# Nanobody mutations at the surface of a plasmid stabilization protein

The target is a bacterial plasmid stabilization system protein, and the binder is a nanobody (VHH) of 126 residues.

Target sequence: MVRIEIAPEVVEDFERILDHLATYQVEHPERRIDEIIAALDVLESNPLIGRPAANGKRELVIGRRAQGYLALYRYVAEIDTVIVLAVRSQREAGYLLPDVRYVAK

Starting nanobody: EVQLLESGGGLVQPGGSLRLSCAASGFIFGLWAMSWVRQAPGKGPEWVSGISSIKSTTYYADSVQGRFTISRDNSKNTLYLQMNSLRAEDTAVYYCARIPPNSFGQGLGSLDFDSRGQGTLVTVSS

Predicted complex (target, then binder):
Amino acid sequence: MVRIEIAPEVVEDFERILDHLATYQVEHPERRIDEIIAALDVLESNPLIGRPAANGKRELVIGRRAQGYLALYRYVAEIDTVIVLAVRSQREAGYLLPDVRYVAK
Amino acid sequence: EVQLLESGGGLVQPGGSLRLSCAASGFIFGLWAMSWVRQAPGKGPEWVSGISSIKSTTYYADSVQGRFTISRDNSKNTLYLQMNSLRAEDTAVYYCARIPPNSFGQGLGSLDFDSRGQGTLVTVSS
Repeated sequence: MVRIEIAPEVVEDFERILDHLATYQVEHPERRIDEIIAALDVLESNPLIGRPAANGKRELVIGRRAQGYLALYRYVAEIDTVIVLAVRSQREAGYLLPDVRYVAK
Repeated sequence: EVQLLESGGGLVQPGGSLRLSCAASGFIFGLWAMSWVRQAPGKGPEWVSGISSIKSTTYYADSVQGRFTISRDNSKNTLYLQMNSLRAEDTAVYYCARIPPNSFGQGLGSLDFDSRGQGTLVTVSS
């Protein structure tokens, strides 16, 4: 059975997401957070389900419609553990222009 | 601010049952592993049980294995401890505590014990 651990930085990522949802007056922003957390459960049975990313990491796509999220993680097979490294909104990724634009935060 | 409020304690006879609750606020409950800790009169704190944040994997001290069941309801920001087959040595004040992310294992050393409430007293007596 795969263990799932969260890097300390992920708490800040979820707090940022919650603050953003509250700022844009999304109804029941805490429910959205709970849905993201619940979606990570899939990694227990499917640690390789995320698409490959740089440096041996993987991305899990979470949610759809209007907004989605990405969870960056690493599966460490030697100890049968998934380490969630970051979470972010797909809209954040979609706001970056491919060539020339840098969006702070 | 972080708040944890324990409830559900009381006086019960040996062999009896109680269910403790811990209401959480001021943080994103679903991200945190949680623990129950107890402190008997005149003794130091003792780790009782823990539950992980994701998939809610449960852990128990040997002294309570098979008698106690930890659970959580993230939609209600609440942690529970179902205590069955209670014994006199289970008499203690029970506290809930957070386990920081990326913290290791079981026991007292990883707990954010400073955020605990007043606790809830469980007395097991004939």

The target's site includes a strand carrying I4, E5 and I6, the loop residue A7, and helical stretches from P8 to L18 and from I33 to E44. It mixes hydrophobic side chains with acidic ones. Numbering runs sequentially along each chain and follows no antibody scheme.

All structures and binding outcomes here are computer predictions, not measurements. Each candidate carries one nanobody mutation and is compared with the parent sequence, meaning the best design up to that point.

## CDR1 and the target's helices

Is the nanobody a worse binder after I28M than the parent sequence is?

Result: Yes, it is predicted to bind worse. I28 rests against the target's F14, E15 and L18, whereas the methionine candidate cannot be placed reliably on the target. A branched, fairly rigid side chain may suit this helix face better than a long, flexible one. I28 stays.

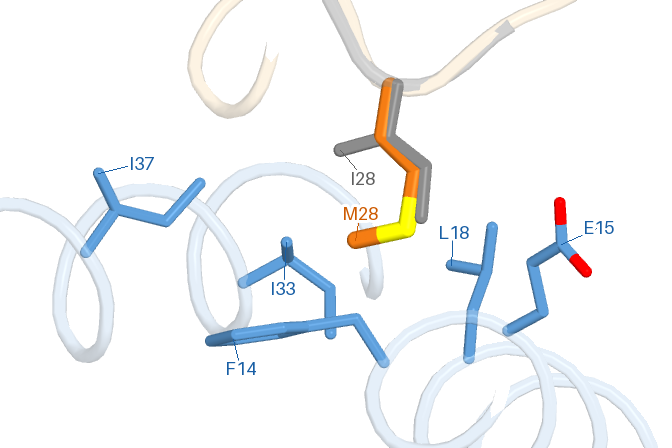
I28M laid onto the parent's pose, with the old side chain gray, the new one orange, and target residues including F14, E15 and L18 blue. Here and below, any dashes link polar atoms that lie close in one sampled model; the text counts only contacts that most of the models share.

What happens to binding of the target when the nanobody carries G30W?

Result: Predicted binding deteriorates. G30 only grazes the target's I37, and with tryptophan no dependable binding geometry emerges. The large ring may crowd the helix, or CDR1 may need the backbone freedom of glycine. The mutation is dropped.

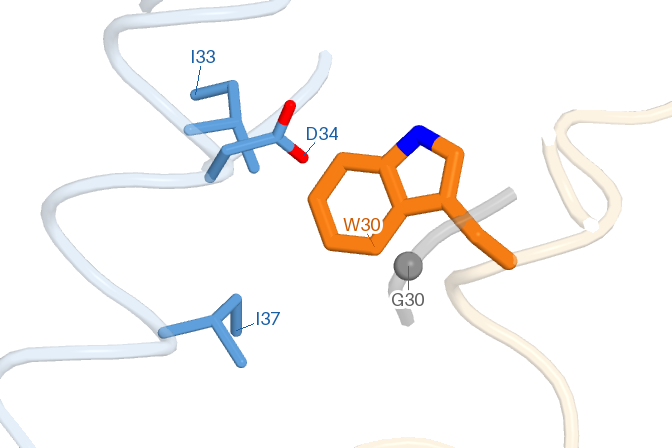
G30W beside the target's I33, D34 and I37.

Is L31F likely to be harmful to binding?

Result: Yes, it is predicted to be harmful. L31 sits among the target's I6, V11, F14 and I37, a hydrophobic patch where strand and helices meet. The phenylalanine candidate's placement is uncertain, perhaps because a flat, rigid ring fits there less well. Leucine is kept.

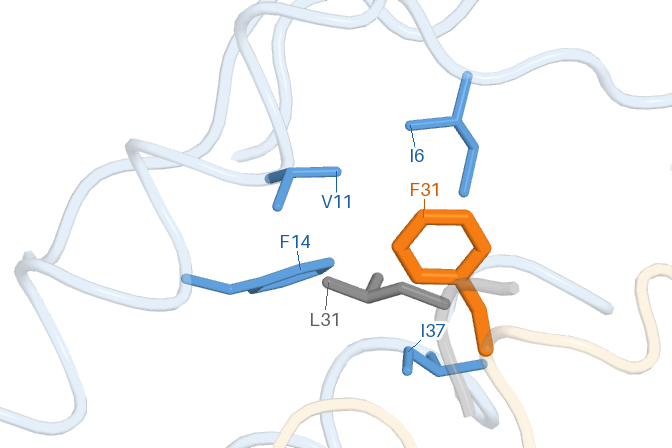
L31F with the target's I6, V11, F14 and I37.

Does L31W tend to improve or spoil binding?

Result: It is expected to spoil it. Tryptophan is bulkier still, and leucine's contacts give way to a poorly defined complex. Extra hydrophobic surface seems no substitute for fit, and the parent sequence stands.

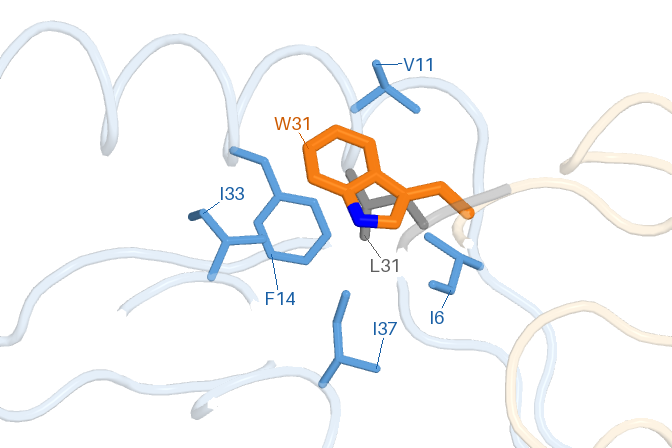
L31W among the target's I6, V11, F14, I33 and I37.

## CDR3 and CDR2 along the strand

If we swap in F104R, does the nanobody hold onto the target any differently?

Result: Not really; the predicted hold is about the same. Phenylalanine and arginine at this CDR3 position both merely brush the target's E5, so the new positive charge gains no salt bridge. Nearby, the nanobody's P101 shifts from the target's V11 to P8. F104 is retained.

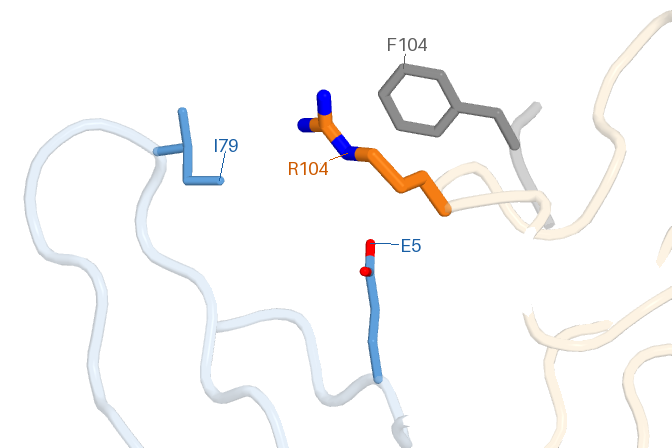
F104R near the target's E5 and I79.

Does the nanobody bind worse than the parent sequence after I54N?

Result: Yes, modelled binding is worse. I54, in CDR2, lies against the target's I4, I6, L40 and D41, spanning strand and helix. With asparagine, no convincing complex forms. Its size is similar, but its polar amide is probably costly to bury in this largely hydrophobic spot, and it is not adopted.

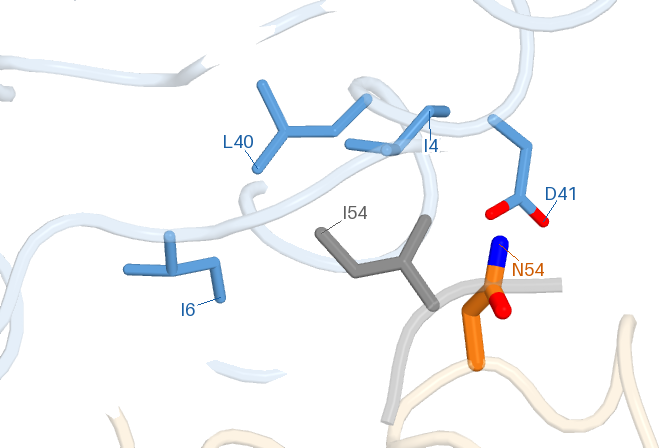
I54N laid onto the parent's pose, with the target's I4, I6, L40 and D41.

What happens to binding when the nanobody carries I54S?

Result: Binding is predicted to deteriorate. Serine is small and polar, and this candidate also lacks a reliable placement. It presumably cannot cover the target's I4, I6 and L40 as isoleucine does, so I54 remains.

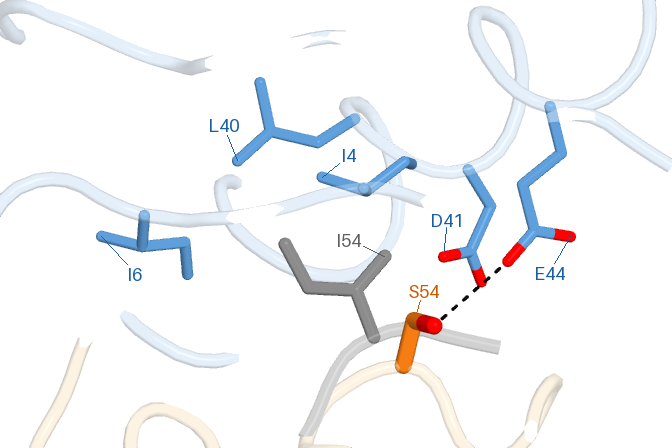
I54S with the target's I4, I6, L40, D41 and E44.

Is K55A likely to harm binding?

Result: No, it is predicted to be neutral. K55, in CDR2, leans on the target's E44 and forms a salt bridge with it. Alanine loses the bridge but still touches E44, and a backbone hydrogen bond to the target's D41 appears. Either the bridge contributes little or the new bond offsets its loss. The parent sequence is unchanged.

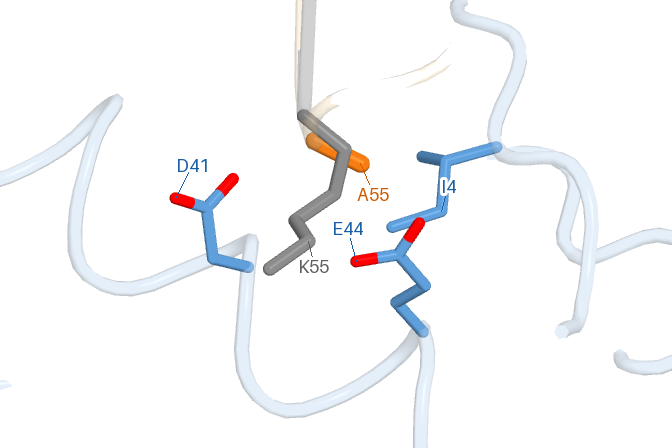
K55A beside the target's I4, D41 and E44.

## CDR1 and CDR3 across the site

Does G30M tend to improve or spoil binding to the target?

Result: It spoils predicted binding. Glycine's faint contact with the target's I37 gives way to an uncertain complex. Methionine is slimmer and more adaptable than tryptophan, which suggests that the difficulty goes beyond rigid rings. G30 stays.

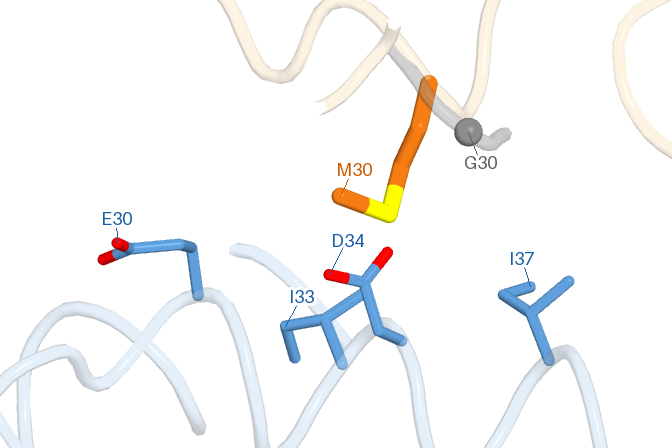
G30M near the target's E30, I33, D34 and I37.

With N102L swapped in, does the nanobody hold on any differently?

Result: Yes, it is predicted to hold on better. N102, in CDR3, touches the target's P8 and makes a backbone-to-backbone hydrogen bond with I6. With leucine that bond is gone, but the residue nestles against I6, A7 and P8, and this broader nonpolar contact plausibly explains the gain. The nanobody's P101 also meets the target's P8, while both P101 and L31 lose their packing against its V11. N102L joins the parent sequence.

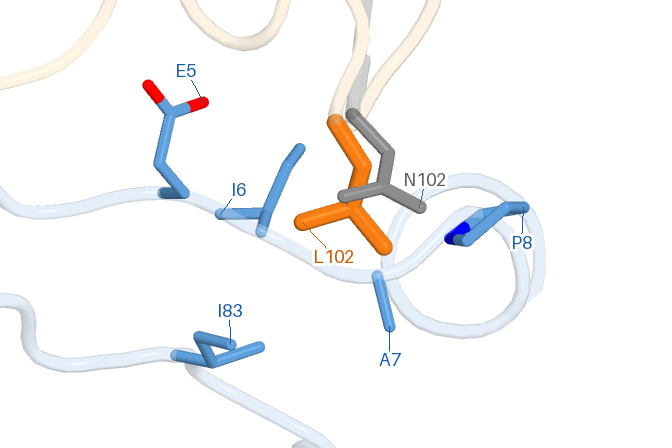
N102L with the target's E5, I6, A7, P8 and I83.

Is the nanobody a worse binder after L31M than this parent sequence is?

Result: Yes, it is predicted to bind far worse. L31 here contacts the target's I6, F14 and I37, while the methionine candidate has no trustworthy placement. Methionine is hydrophobic and close in size, so leucine's branched shape appears to matter. L31 is kept.

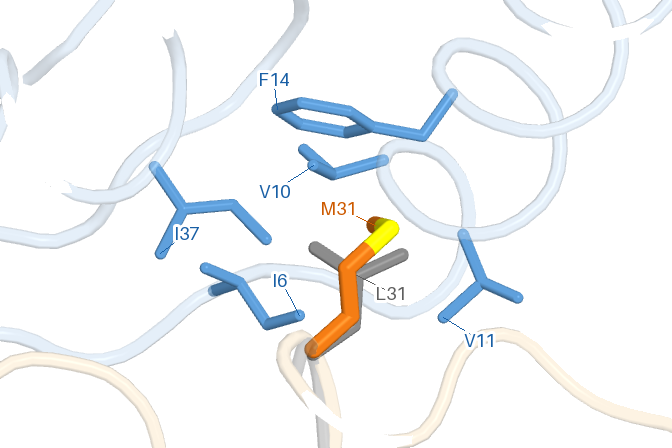
L31M laid onto the parent's pose, with the target's I6, V10, V11, F14 and I37.

What happens to binding when the nanobody carries L31N?

Result: Computed binding deteriorates sharply. Asparagine branches much as leucine does, but would bring a polar amide to the target's I6, F14 and I37. The complex becomes ill defined, suggesting that shape without hydrophobicity is insufficient. The candidate is set aside.

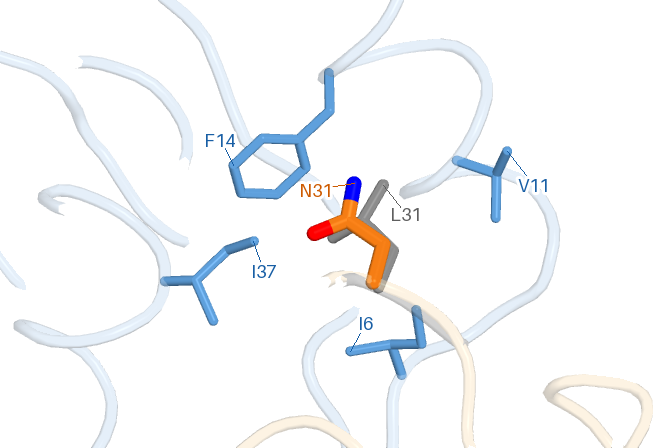
L31N laid onto the parent's pose, among the target's I6, V11, F14 and I37.

Is L31D likely to be harmful to binding?

Result: Yes, it is expected to be very harmful. No credible arrangement replaces leucine's contacts. Aspartate would have to shed water from its charge to enter the same nonpolar patch, probably at a steep cost. Leucine remains.

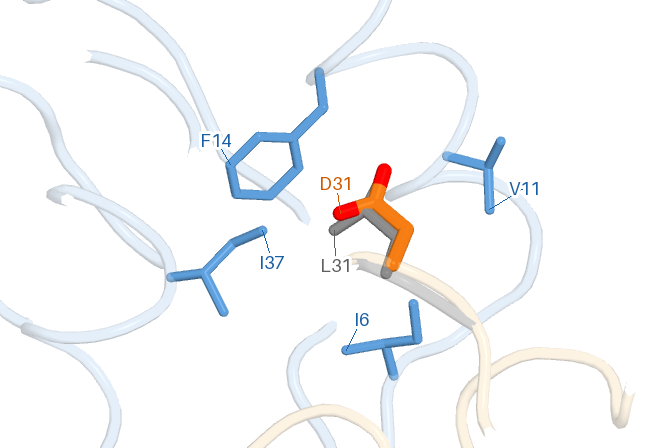
L31D laid onto the parent's pose, beside the target's I6, V11, F14 and I37.

Does G30Y tend to improve or spoil binding?

Result: It is predicted to spoil it badly. Glycine just skims the target's I37, and the tyrosine candidate cannot be positioned with confidence. As with tryptophan and methionine, crowding or a changed loop shape could be responsible. G30 is retained.

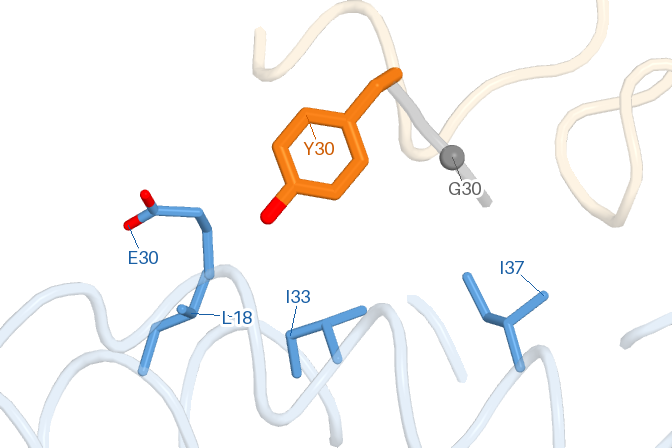
G30Y with the target's L18, E30, I33 and I37.

If we swap in W32V, does the nanobody hold on any differently?

Result: Yes, its predicted hold is far weaker. W32, in CDR1, makes only glancing contact with the target's V11, yet valine leaves the complex unresolved. The contacts do not explain so large a loss; tryptophan may instead support the nanobody's own loops. W32 stays.

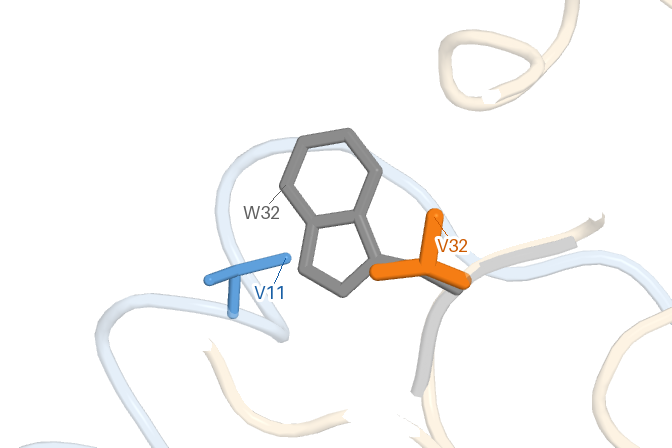
W32V beside the target's V11.

## Positions bordering the hydrophobic patch

Does the nanobody bind worse than the parent sequence after L102Y?

Result: Yes, predicted binding is worse. L102 fits closely against the target's I6, A7 and P8, whereas tyrosine only brushes E5, I6 and A7. The ring seems unable to settle as leucine does. Although the nanobody's L31 regains the target's V11, the candidate is not kept.

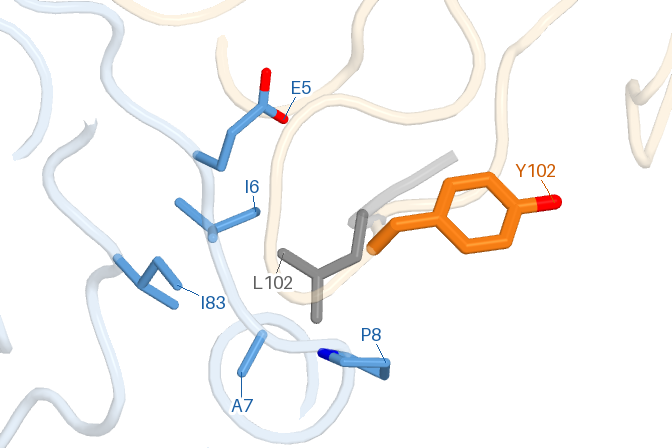
L102Y near the target's E5, I6, A7, P8 and I83.

What happens to binding when the nanobody carries K55T?

Result: Predicted binding improves. In this parent sequence, K55 contacts the target's D41 and E44, with a salt bridge to E44. Threonine gives up the bridge and the D41 contact, stays against E44 and reaches I4. Its short, branched side chain may suit that nonpolar neighbour. Elsewhere, the nanobody's L31 and F104 gain packing against the target's V11 and E5, respectively, which may also help. K55T is carried forward alongside N102L.

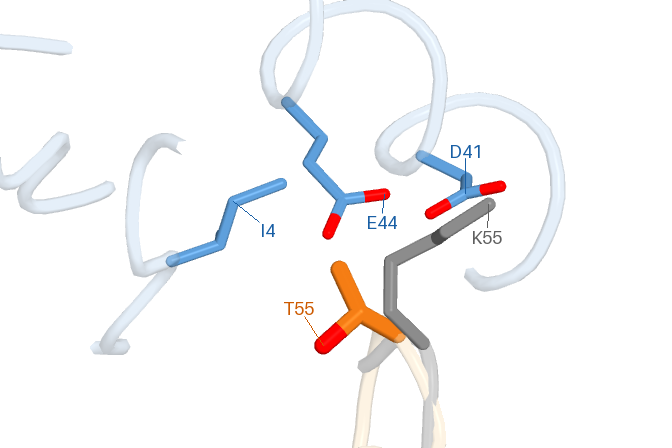
K55T with the target's I4, D41 and E44.

Is L102V likely to harm binding?

Result: Yes, it is predicted to be harmful. With valine, the backbone hydrogen bond to the target's I6 returns and contact with P8 persists, but leucine's packing against I6 and A7 is lost. Valine is probably too short, and the bond does not appear to compensate. L102 stays.

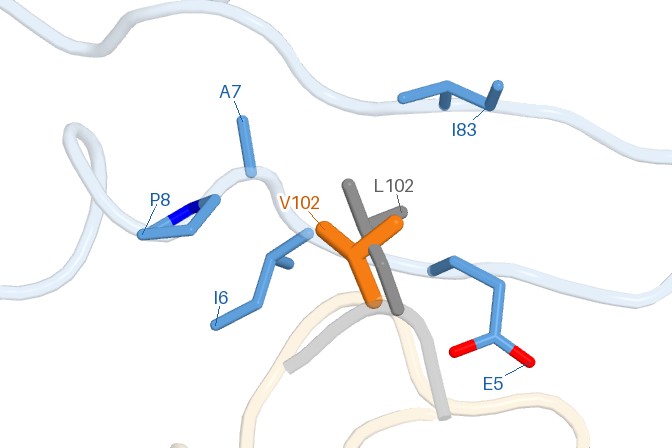
L102V beside the target's E5, I6, A7, P8 and I83.

With K55T now in place, does G30Y tend to improve or spoil binding?

Result: It again spoils predicted binding severely. In place of glycine's light touch on the target's I37, there is no reliable complex to inspect. The change in CDR2 apparently does nothing to accommodate tyrosine in CDR1, and glycine is kept.

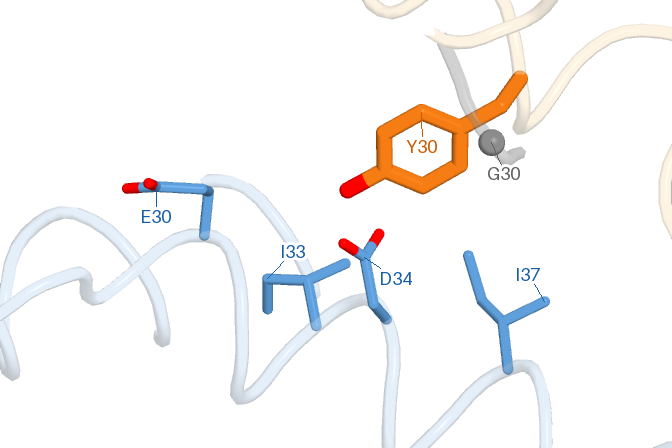
G30Y near the target's E30, I33, D34 and I37.

## The whole interface

The best design in the series is K55T+N102L. It is predicted to bind far better than the starting nanobody, with moderate confidence in the modelled interface.

Final nanobody: EVQLLESGGGLVQPGGSLRLSCAASGFIFGLWAMSWVRQAPGKGPEWVSGISSITSTTYYADSVQGRFTISRDNSKNTLYLQMNSLRAEDTAVYYCARIPPLSFGQGLGSLDFDSRGQGTLVTVSS

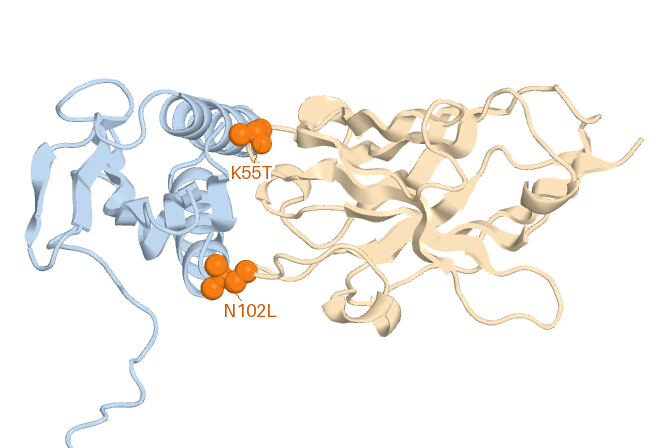
The final complex, with the target pale blue, the nanobody pale orange and the K55T+N102L side chains as orange spheres.

What does this target want from a binder?

The predictions favor medium-sized, branched hydrophobic side chains across the CDRs. In CDR1, I28 covers the target's F14, E15 and L18, while L31 meets its I6, V11, F14 and I37. In CDR2, I54 lies against the target's I4, L40 and D41. In CDR3, L102 spans the target's I6, A7 and P8, supported by P101 against its I6 and P8.

Charge pairing appears less important. At nanobody position 55, threonine against the target's I4 and E44 is favored over a salt-bridging lysine, and arginine at 104 offers no predicted advantage over phenylalanine. The predictions also favor keeping the nanobody's G30 and W32, a reminder that little contact with the target does not make a position free to change.

The nanobody mutations they disfavor are methionine at 28; large side chains at 30; aromatic, polar or acidic residues, and even methionine, at 31; valine at 32; and polar residues at 54. At 102, they prefer leucine's reach and shape to both the shorter valine and the bulkier tyrosine.